# Substitutions in a minibinder against a glutaredoxin-like protein

The target is a glutaredoxin-like protein with this sequence: MLWLQSRTLHLTKYSKPLQRMLCEASAKLPVLTLFTKHPCSLCEEAKVMLEPHKHKFILQEIDITLPDHSVWLEKYKYEIPVFHLNGKFLMKHRVDIQKLENQLLNLELQDESNK

The starting minibinder: QNFEDVAGLSPEELRQFKRQYAEVSEYITKQYESWDGLDDEEDMKEIIRRYLEDEEEETGFKYTERFINKMYRRWLRDFENQ

However plausible they look, the structures and binding effects described here are computed predictions, and none has been measured.

1. What does p.Asn2Gln/p.Lys30His do to the starting binder? The mutant scores far below it, so the start remains the incumbent. Binder Lys30, in helix 1, lies against target Leu42 and forms a salt bridge with target Glu45, while loop residue Asn2 has no lasting contact. The mutant cannot be placed reliably on the target. A shorter, mostly uncharged histidine would probably lose the bridge, though neither substitution is tested alone.

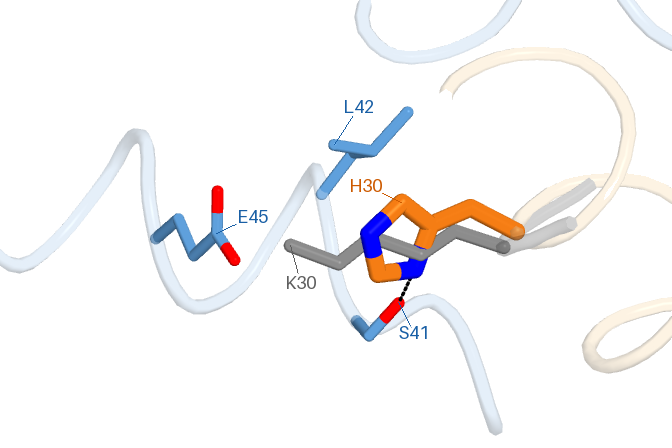
Binder p.Lys30His beside target Ser41, Leu42 and Glu45, with the old side chain gray, the new one orange and the target's residues blue. Here and below, any dashes link polar atoms that lie close in one sampled model; the text follows the consensus of the predictions, so the two can differ.

2. How does p.Gly37Asn/p.Asp40Asn, in the loop between helices 1 and 2, fare? It scores above the incumbent and takes its place. Neither original residue touches the target steadily. Afterward, binder Asn37 just grazes target Tyr78, binder Asn40 stays free, and binder Glu55 loses its salt bridge to target Arg94. These contacts do not explain the gain.

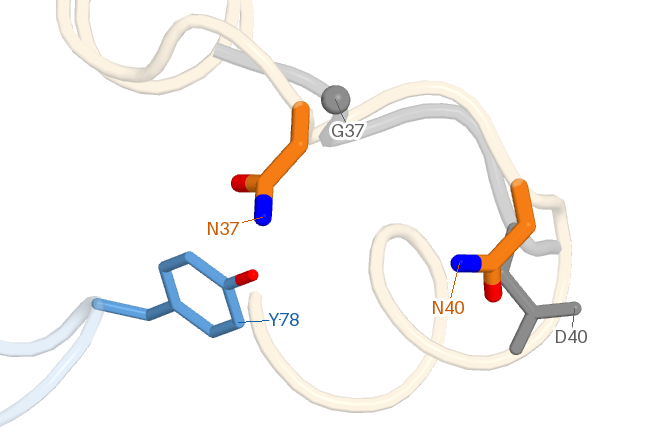
Binder p.Gly37Asn/p.Asp40Asn, shown with target Tyr78.

3. What follows from p.Arg50Ala/p.Tyr51Glu in helix 2? This mutant scores far below the incumbent, and its position on the target is uncertain. Before the change, binder Arg50 forms a salt bridge with target Glu79, and binder Tyr51 rests against target His93. The pair removes a positive charge and a ring while adding an acid near an acidic partner, any of which could contribute.

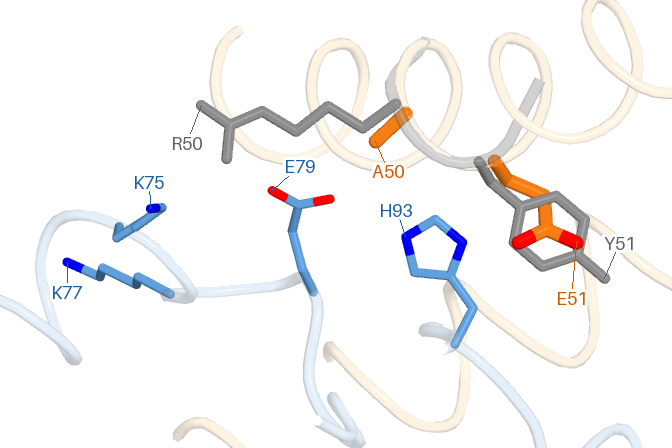
Binder p.Arg50Ala/p.Tyr51Glu, laid onto the earlier design's pose, with target Lys75, Lys77, Glu79 and His93.

4. What happens with p.Leu38Phe/p.Ile47Val, in the loop and helix 2 respectively? The pair scores above the incumbent, and both substitutions are carried forward. Binder Leu38 touches only target Tyr78, whereas Phe38 also reaches target Lys77; the smaller binder Val47 still meets Tyr78. That tyrosine gains a hydrogen bond from binder Asp43 and contact with binder Glu46, but its backbone loses a bond from binder Tyr27. Binder Trp35 gives up Tyr78 and picks up target Thr65. The broader ring at position 38 may cover this patch better, but the credit belongs to the pair.

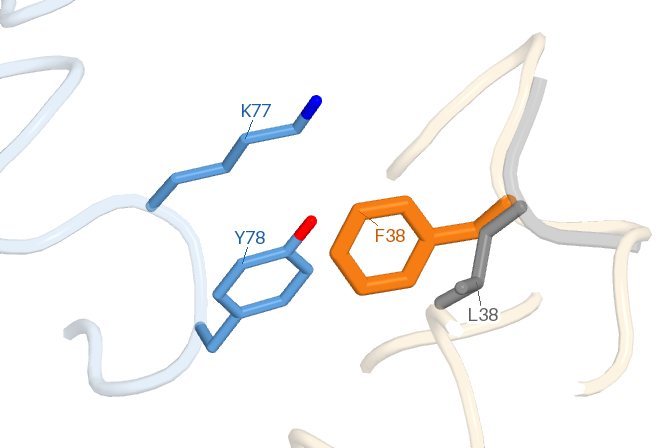
Binder p.Leu38Phe next to target Lys77 and Tyr78.

5. Where does p.Trp35Tyr/p.Arg50Asp leave the design? It scores far below the incumbent, with no dependable model of the complex. In the incumbent's loop, Trp35 nestles among target Lys37, Ile64, Thr65, Leu73, Lys77 and Ile80, a space tyrosine probably fills less well. Aspartate at binder position 50 would also face target Glu79 with a like charge. Either change could be responsible.

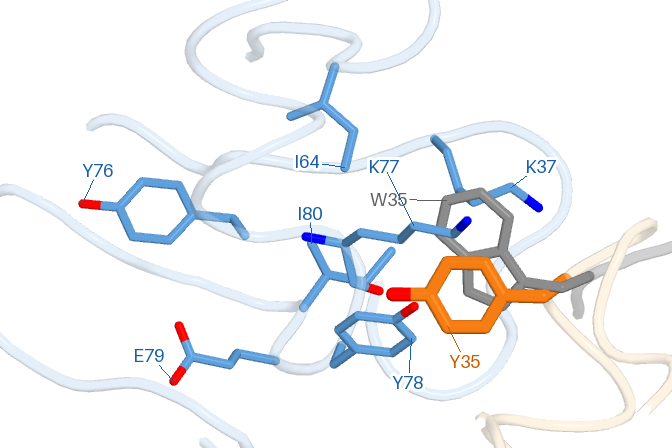
Binder p.Trp35Tyr, laid onto the earlier design's pose, among target residues including Lys37, Ile64, Lys77 and Ile80.

6. What is the effect of p.Glu23Gly/p.Asp43Pro, in helices 1 and 2? The mutant scores far below the incumbent and finds no convincing placement. It removes the side chains behind a salt bridge from binder Glu23 to target Arg94 and a hydrogen bond from binder Asp43 to target Tyr78. Glycine and proline also tend to destabilize helices, so the fold itself may suffer.

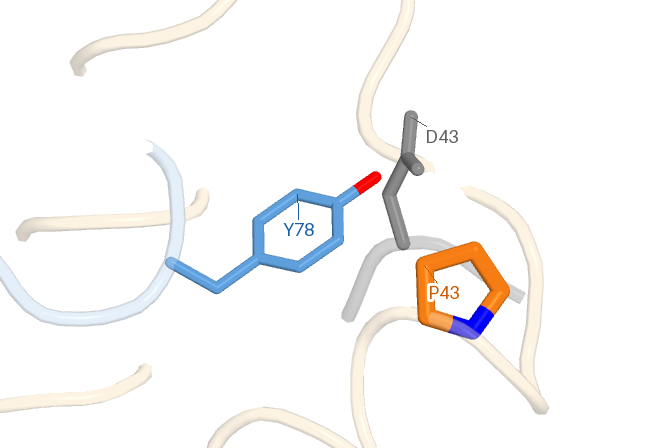
Binder p.Asp43Pro alongside target Tyr78.

7. How does the binder respond to p.Lys30Tyr/p.Val47Leu? It scores far below the incumbent, and its new contacts cannot be read with confidence. Tyrosine lacks the charge that binder Lys30 offers target Glu45, and leucine may fit differently against target Tyr78. Both mutants that replace Lys30 fare badly, which suggests the lysine matters, although each carries a second substitution.

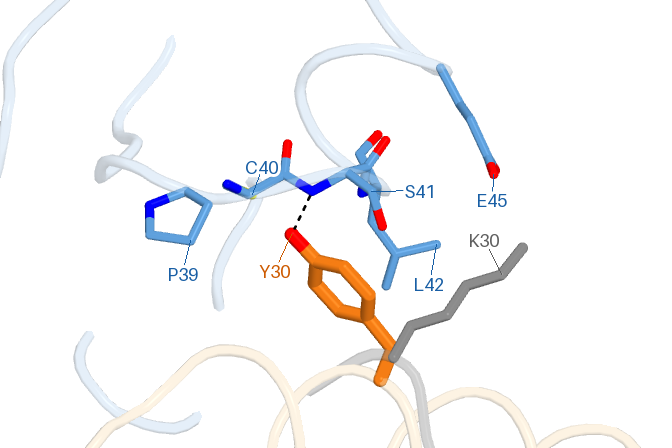
Binder p.Lys30Tyr with target Pro39, Cys40, Ser41, Leu42 and Glu45.

8. What does p.Tyr51Glu do on its own? It scores far below the incumbent. Binder Tyr51 leans on target His93 and hydrogen-bonds to target Arg94; Glu51 instead hydrogen-bonds to the histidine and forms a salt bridge with the arginine. Meanwhile, binder Tyr27 and the backbone of binder Arg50 lose their bonds to His93. The new polar contacts apparently cannot replace an aromatic ring against that histidine.

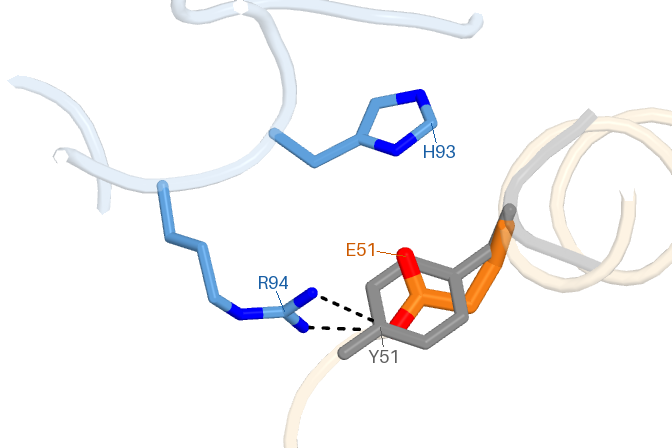
Binder p.Tyr51Glu beside target His93 and Arg94.

9. Does p.Glu58Ala, farther along helix 2, make a difference? The mutant scores about level with the incumbent and is not kept. Neither side chain holds a steady contact with the target, so this glutamate appears dispensable.

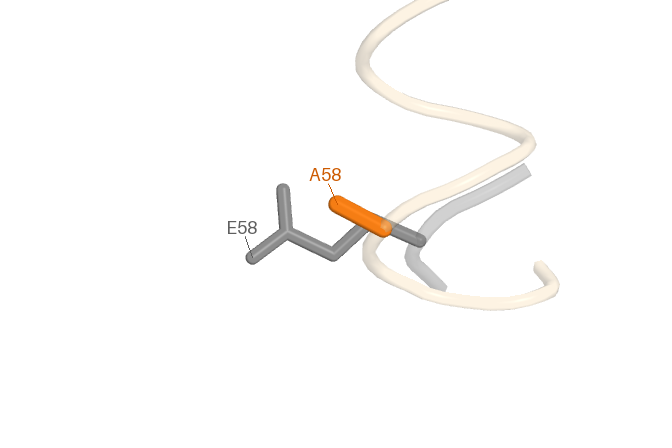
Binder p.Glu58Ala, with no target residue close enough to draw.

10. What comes of p.Val47Ile, which restores the starting residue? It scores roughly even with the incumbent, so valine stays. Both branched side chains sit against target Tyr78, and the extra carbon changes little here. This points to p.Leu38Phe as the likelier source of the fourth mutant's gain.

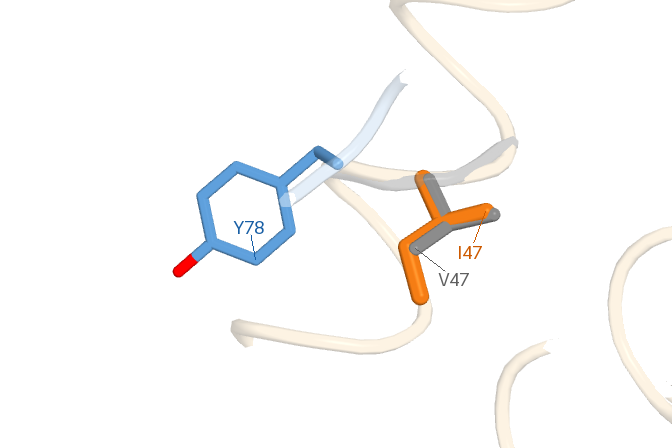
Binder p.Val47Ile next to target Tyr78.

11. How does p.Glu46Phe, in helix 2, turn out? The mutant scores far below the incumbent. Binder Glu46 lies against target Tyr78, but Phe46 meets target Leu42, Glu79 and His93, with the binder docked differently. The new ring may favor a rival arrangement at the expense of the existing interface.

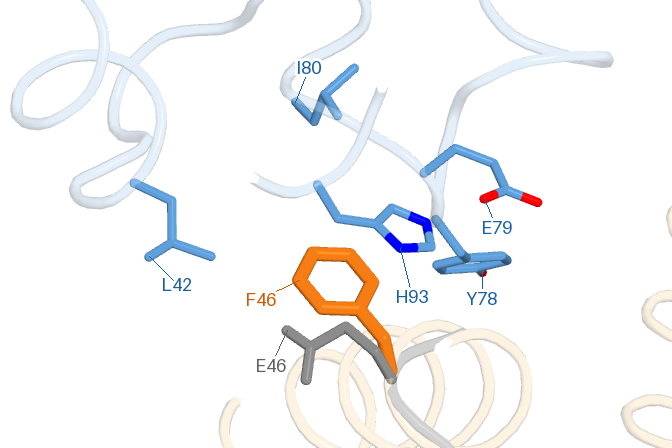
Binder p.Glu46Phe, with the old binder laid onto the new pose, among target Leu42, Tyr78, Glu79, Ile80 and His93.

12. What about p.Arg50Asn alone? It scores far below the incumbent. Binder Arg50 stretches along target Tyr78 and Glu79, pairs with the latter's charge, and hydrogen-bonds to the backbone of target Lys75 and, through its own backbone, to target His93. Asn50 reaches only Glu79, with a hydrogen bond replacing the salt bridge. Binder Gln31 and Trp35 gain contact with target Tyr78, but binder Asp43 and Tyr27 lose hydrogen bonds. Arginine's length and charge probably both matter.

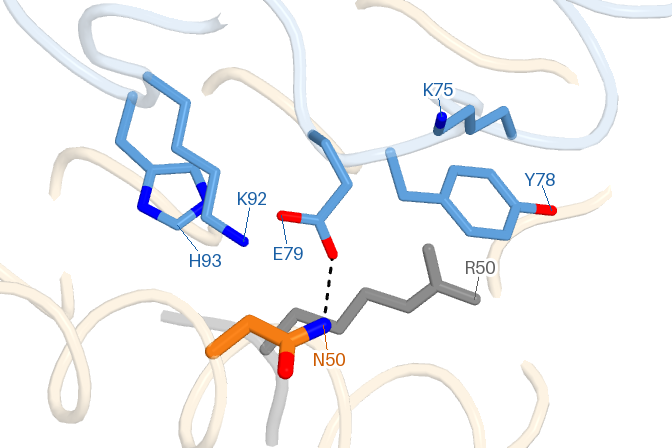
Binder p.Arg50Asn with target Lys75, Tyr78, Glu79, Lys92 and His93.

13. What does p.Tyr27His bring to helix 1? It scores on a par with the incumbent, which stays. Like the tyrosine, binder His27 lies against target Leu42 and His93, though it lacks the hydrogen bond to His93. Binder Glu53 gains a salt bridge to target Lys92, and binder Asp54 settles against that lysine. Either ring packing is the main job here, or the new contacts offset the loss.

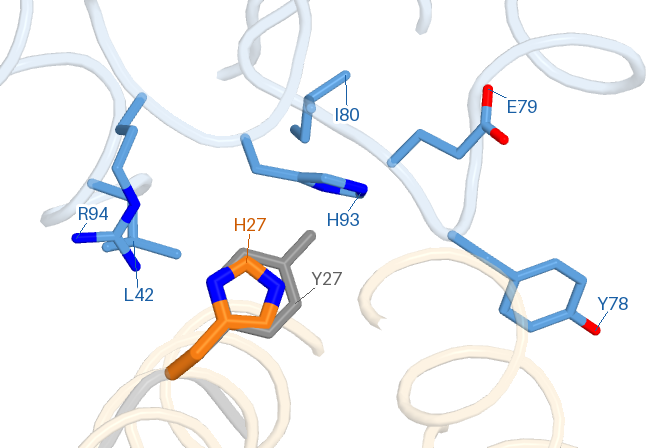
Binder p.Tyr27His among target Leu42, Tyr78, Glu79, Ile80, His93 and Arg94.

14. How does p.Ile28Ala/p.Val47Ile, spanning helices 1 and 2, compare? It scores much the same as the incumbent and is set aside. Binder position 28 has no steady target contact before or after, and position 47 stays against target Tyr78. Binder Tyr27 trades its hydrogen bond with target His93 for one with the backbone of target Ile80. Binder Asp54 gains packing against target Lys92 and His93, while binder Arg50 loses its bonds to target Lys75 and His93. These shifts may cancel out.

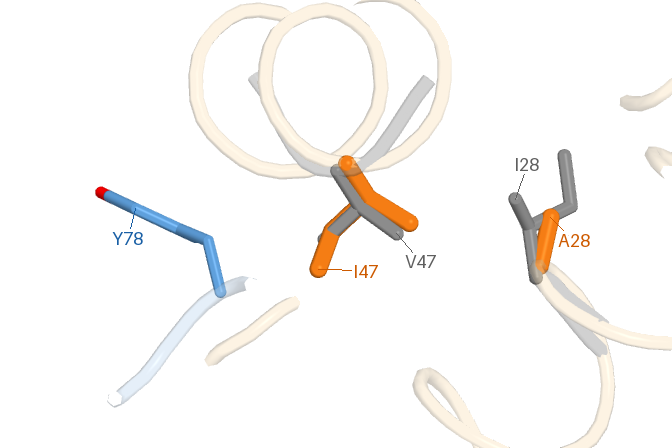
Binder p.Ile28Ala/p.Val47Ile, shown with target Tyr78.

15. What results from p.Arg50Tyr? This mutant scores far below the incumbent, and no trustworthy docking emerges. Tyrosine offers bulk and a hydroxyl group, but no positive charge for target Glu79, and its rigid ring probably cannot follow arginine's path to the backbone of target Lys75.

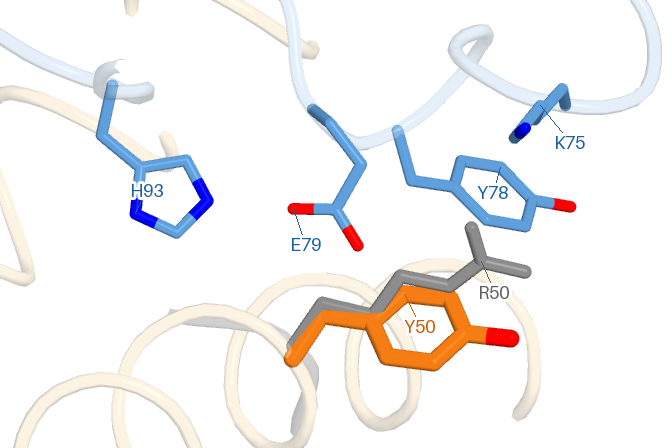
Binder p.Arg50Tyr beside target Lys75, Tyr78, Glu79 and His93.

16. And what of p.Arg50Trp? It too scores far below the incumbent, with its placement unresolved. Asparagine, tyrosine and tryptophan can all donate a hydrogen bond, so that ability seems insufficient at any of these sizes. The site appears to prefer a long, flexible, positive side chain opposite target Glu79.

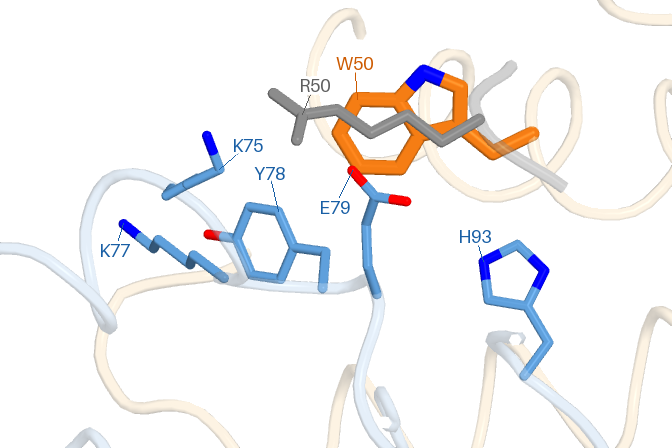
Binder p.Arg50Trp with target Lys75, Lys77, Tyr78, Glu79 and His93.

17. What does p.Ile28Ala do by itself? It scores above the incumbent and replaces it. Neither side chain steadily touches the target, but neighboring binder Tyr27 gains hydrogen bonds to the backbone of target Glu79 and Ile80. Binder Asp54 exchanges its salt bridge with target Lys92 for packing, and binder Arg50 loses its backbone bond to target His93 while keeping its bond to target Lys75. Alanine may let helix 1 settle differently. The same substitution brings no gain alongside Ile47, so its benefit seems to depend on valine at position 47.

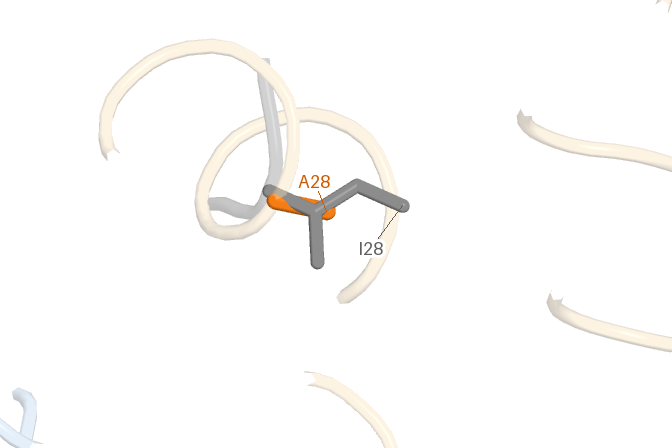
Binder p.Ile28Ala, with no target residue near enough to show.

The best design overall carries p.Ile28Ala/p.Gly37Asn/p.Leu38Phe/p.Asp40Asn/p.Ile47Val. It scores far above the start, and its interface is predicted with confidence.

Its sequence: QNFEDVAGLSPEELRQFKRQYAEVSEYATKQYESWDNFDNEEDMKEVIRRYLEDEEEETGFKYTERFINKMYRRWLRDFENQ

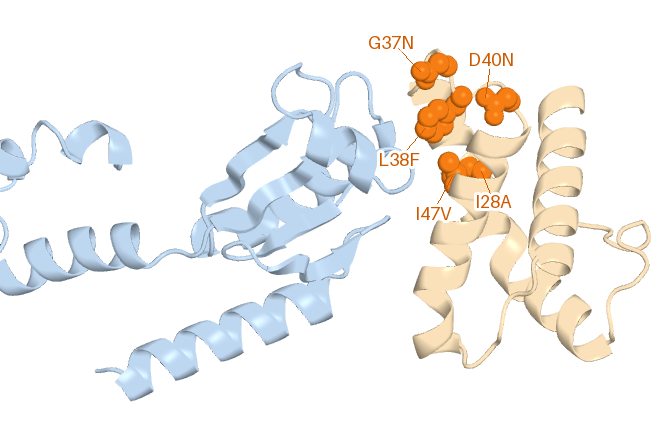
The whole final complex, with the target pale blue, the binder pale orange and the side chains that differ from the start as orange spheres.

Against this target, the predictions favor aromatic side chains at particular binder positions: Trp35 in the hollow lined by target Ile64, Leu73 and Ile80, Phe38 over target Lys77 and Tyr78, Tyr51 against target His93, and tyrosine or histidine at position 27 against target Leu42 and His93. Binder Asp43, Glu46 and Val47 complete the surroundings of target Tyr78. Away from direct contact, they favor a small Ala28 together with Val47, and the asparagine pair at positions 37 and 40.

They also favor complementary charges, most clearly binder Arg50 opposite target Glu79. Binder Lys30 opposite target Glu45 and binder Glu23 opposite target Arg94 look worth keeping, although, like Trp35 and Asp43, they are replaced only in double mutants. To preserve predicted binding, avoid neutral or acidic residues at position 50, glutamate at 51, phenylalanine at 46 and, more tentatively, glycine or proline in the contacting helices.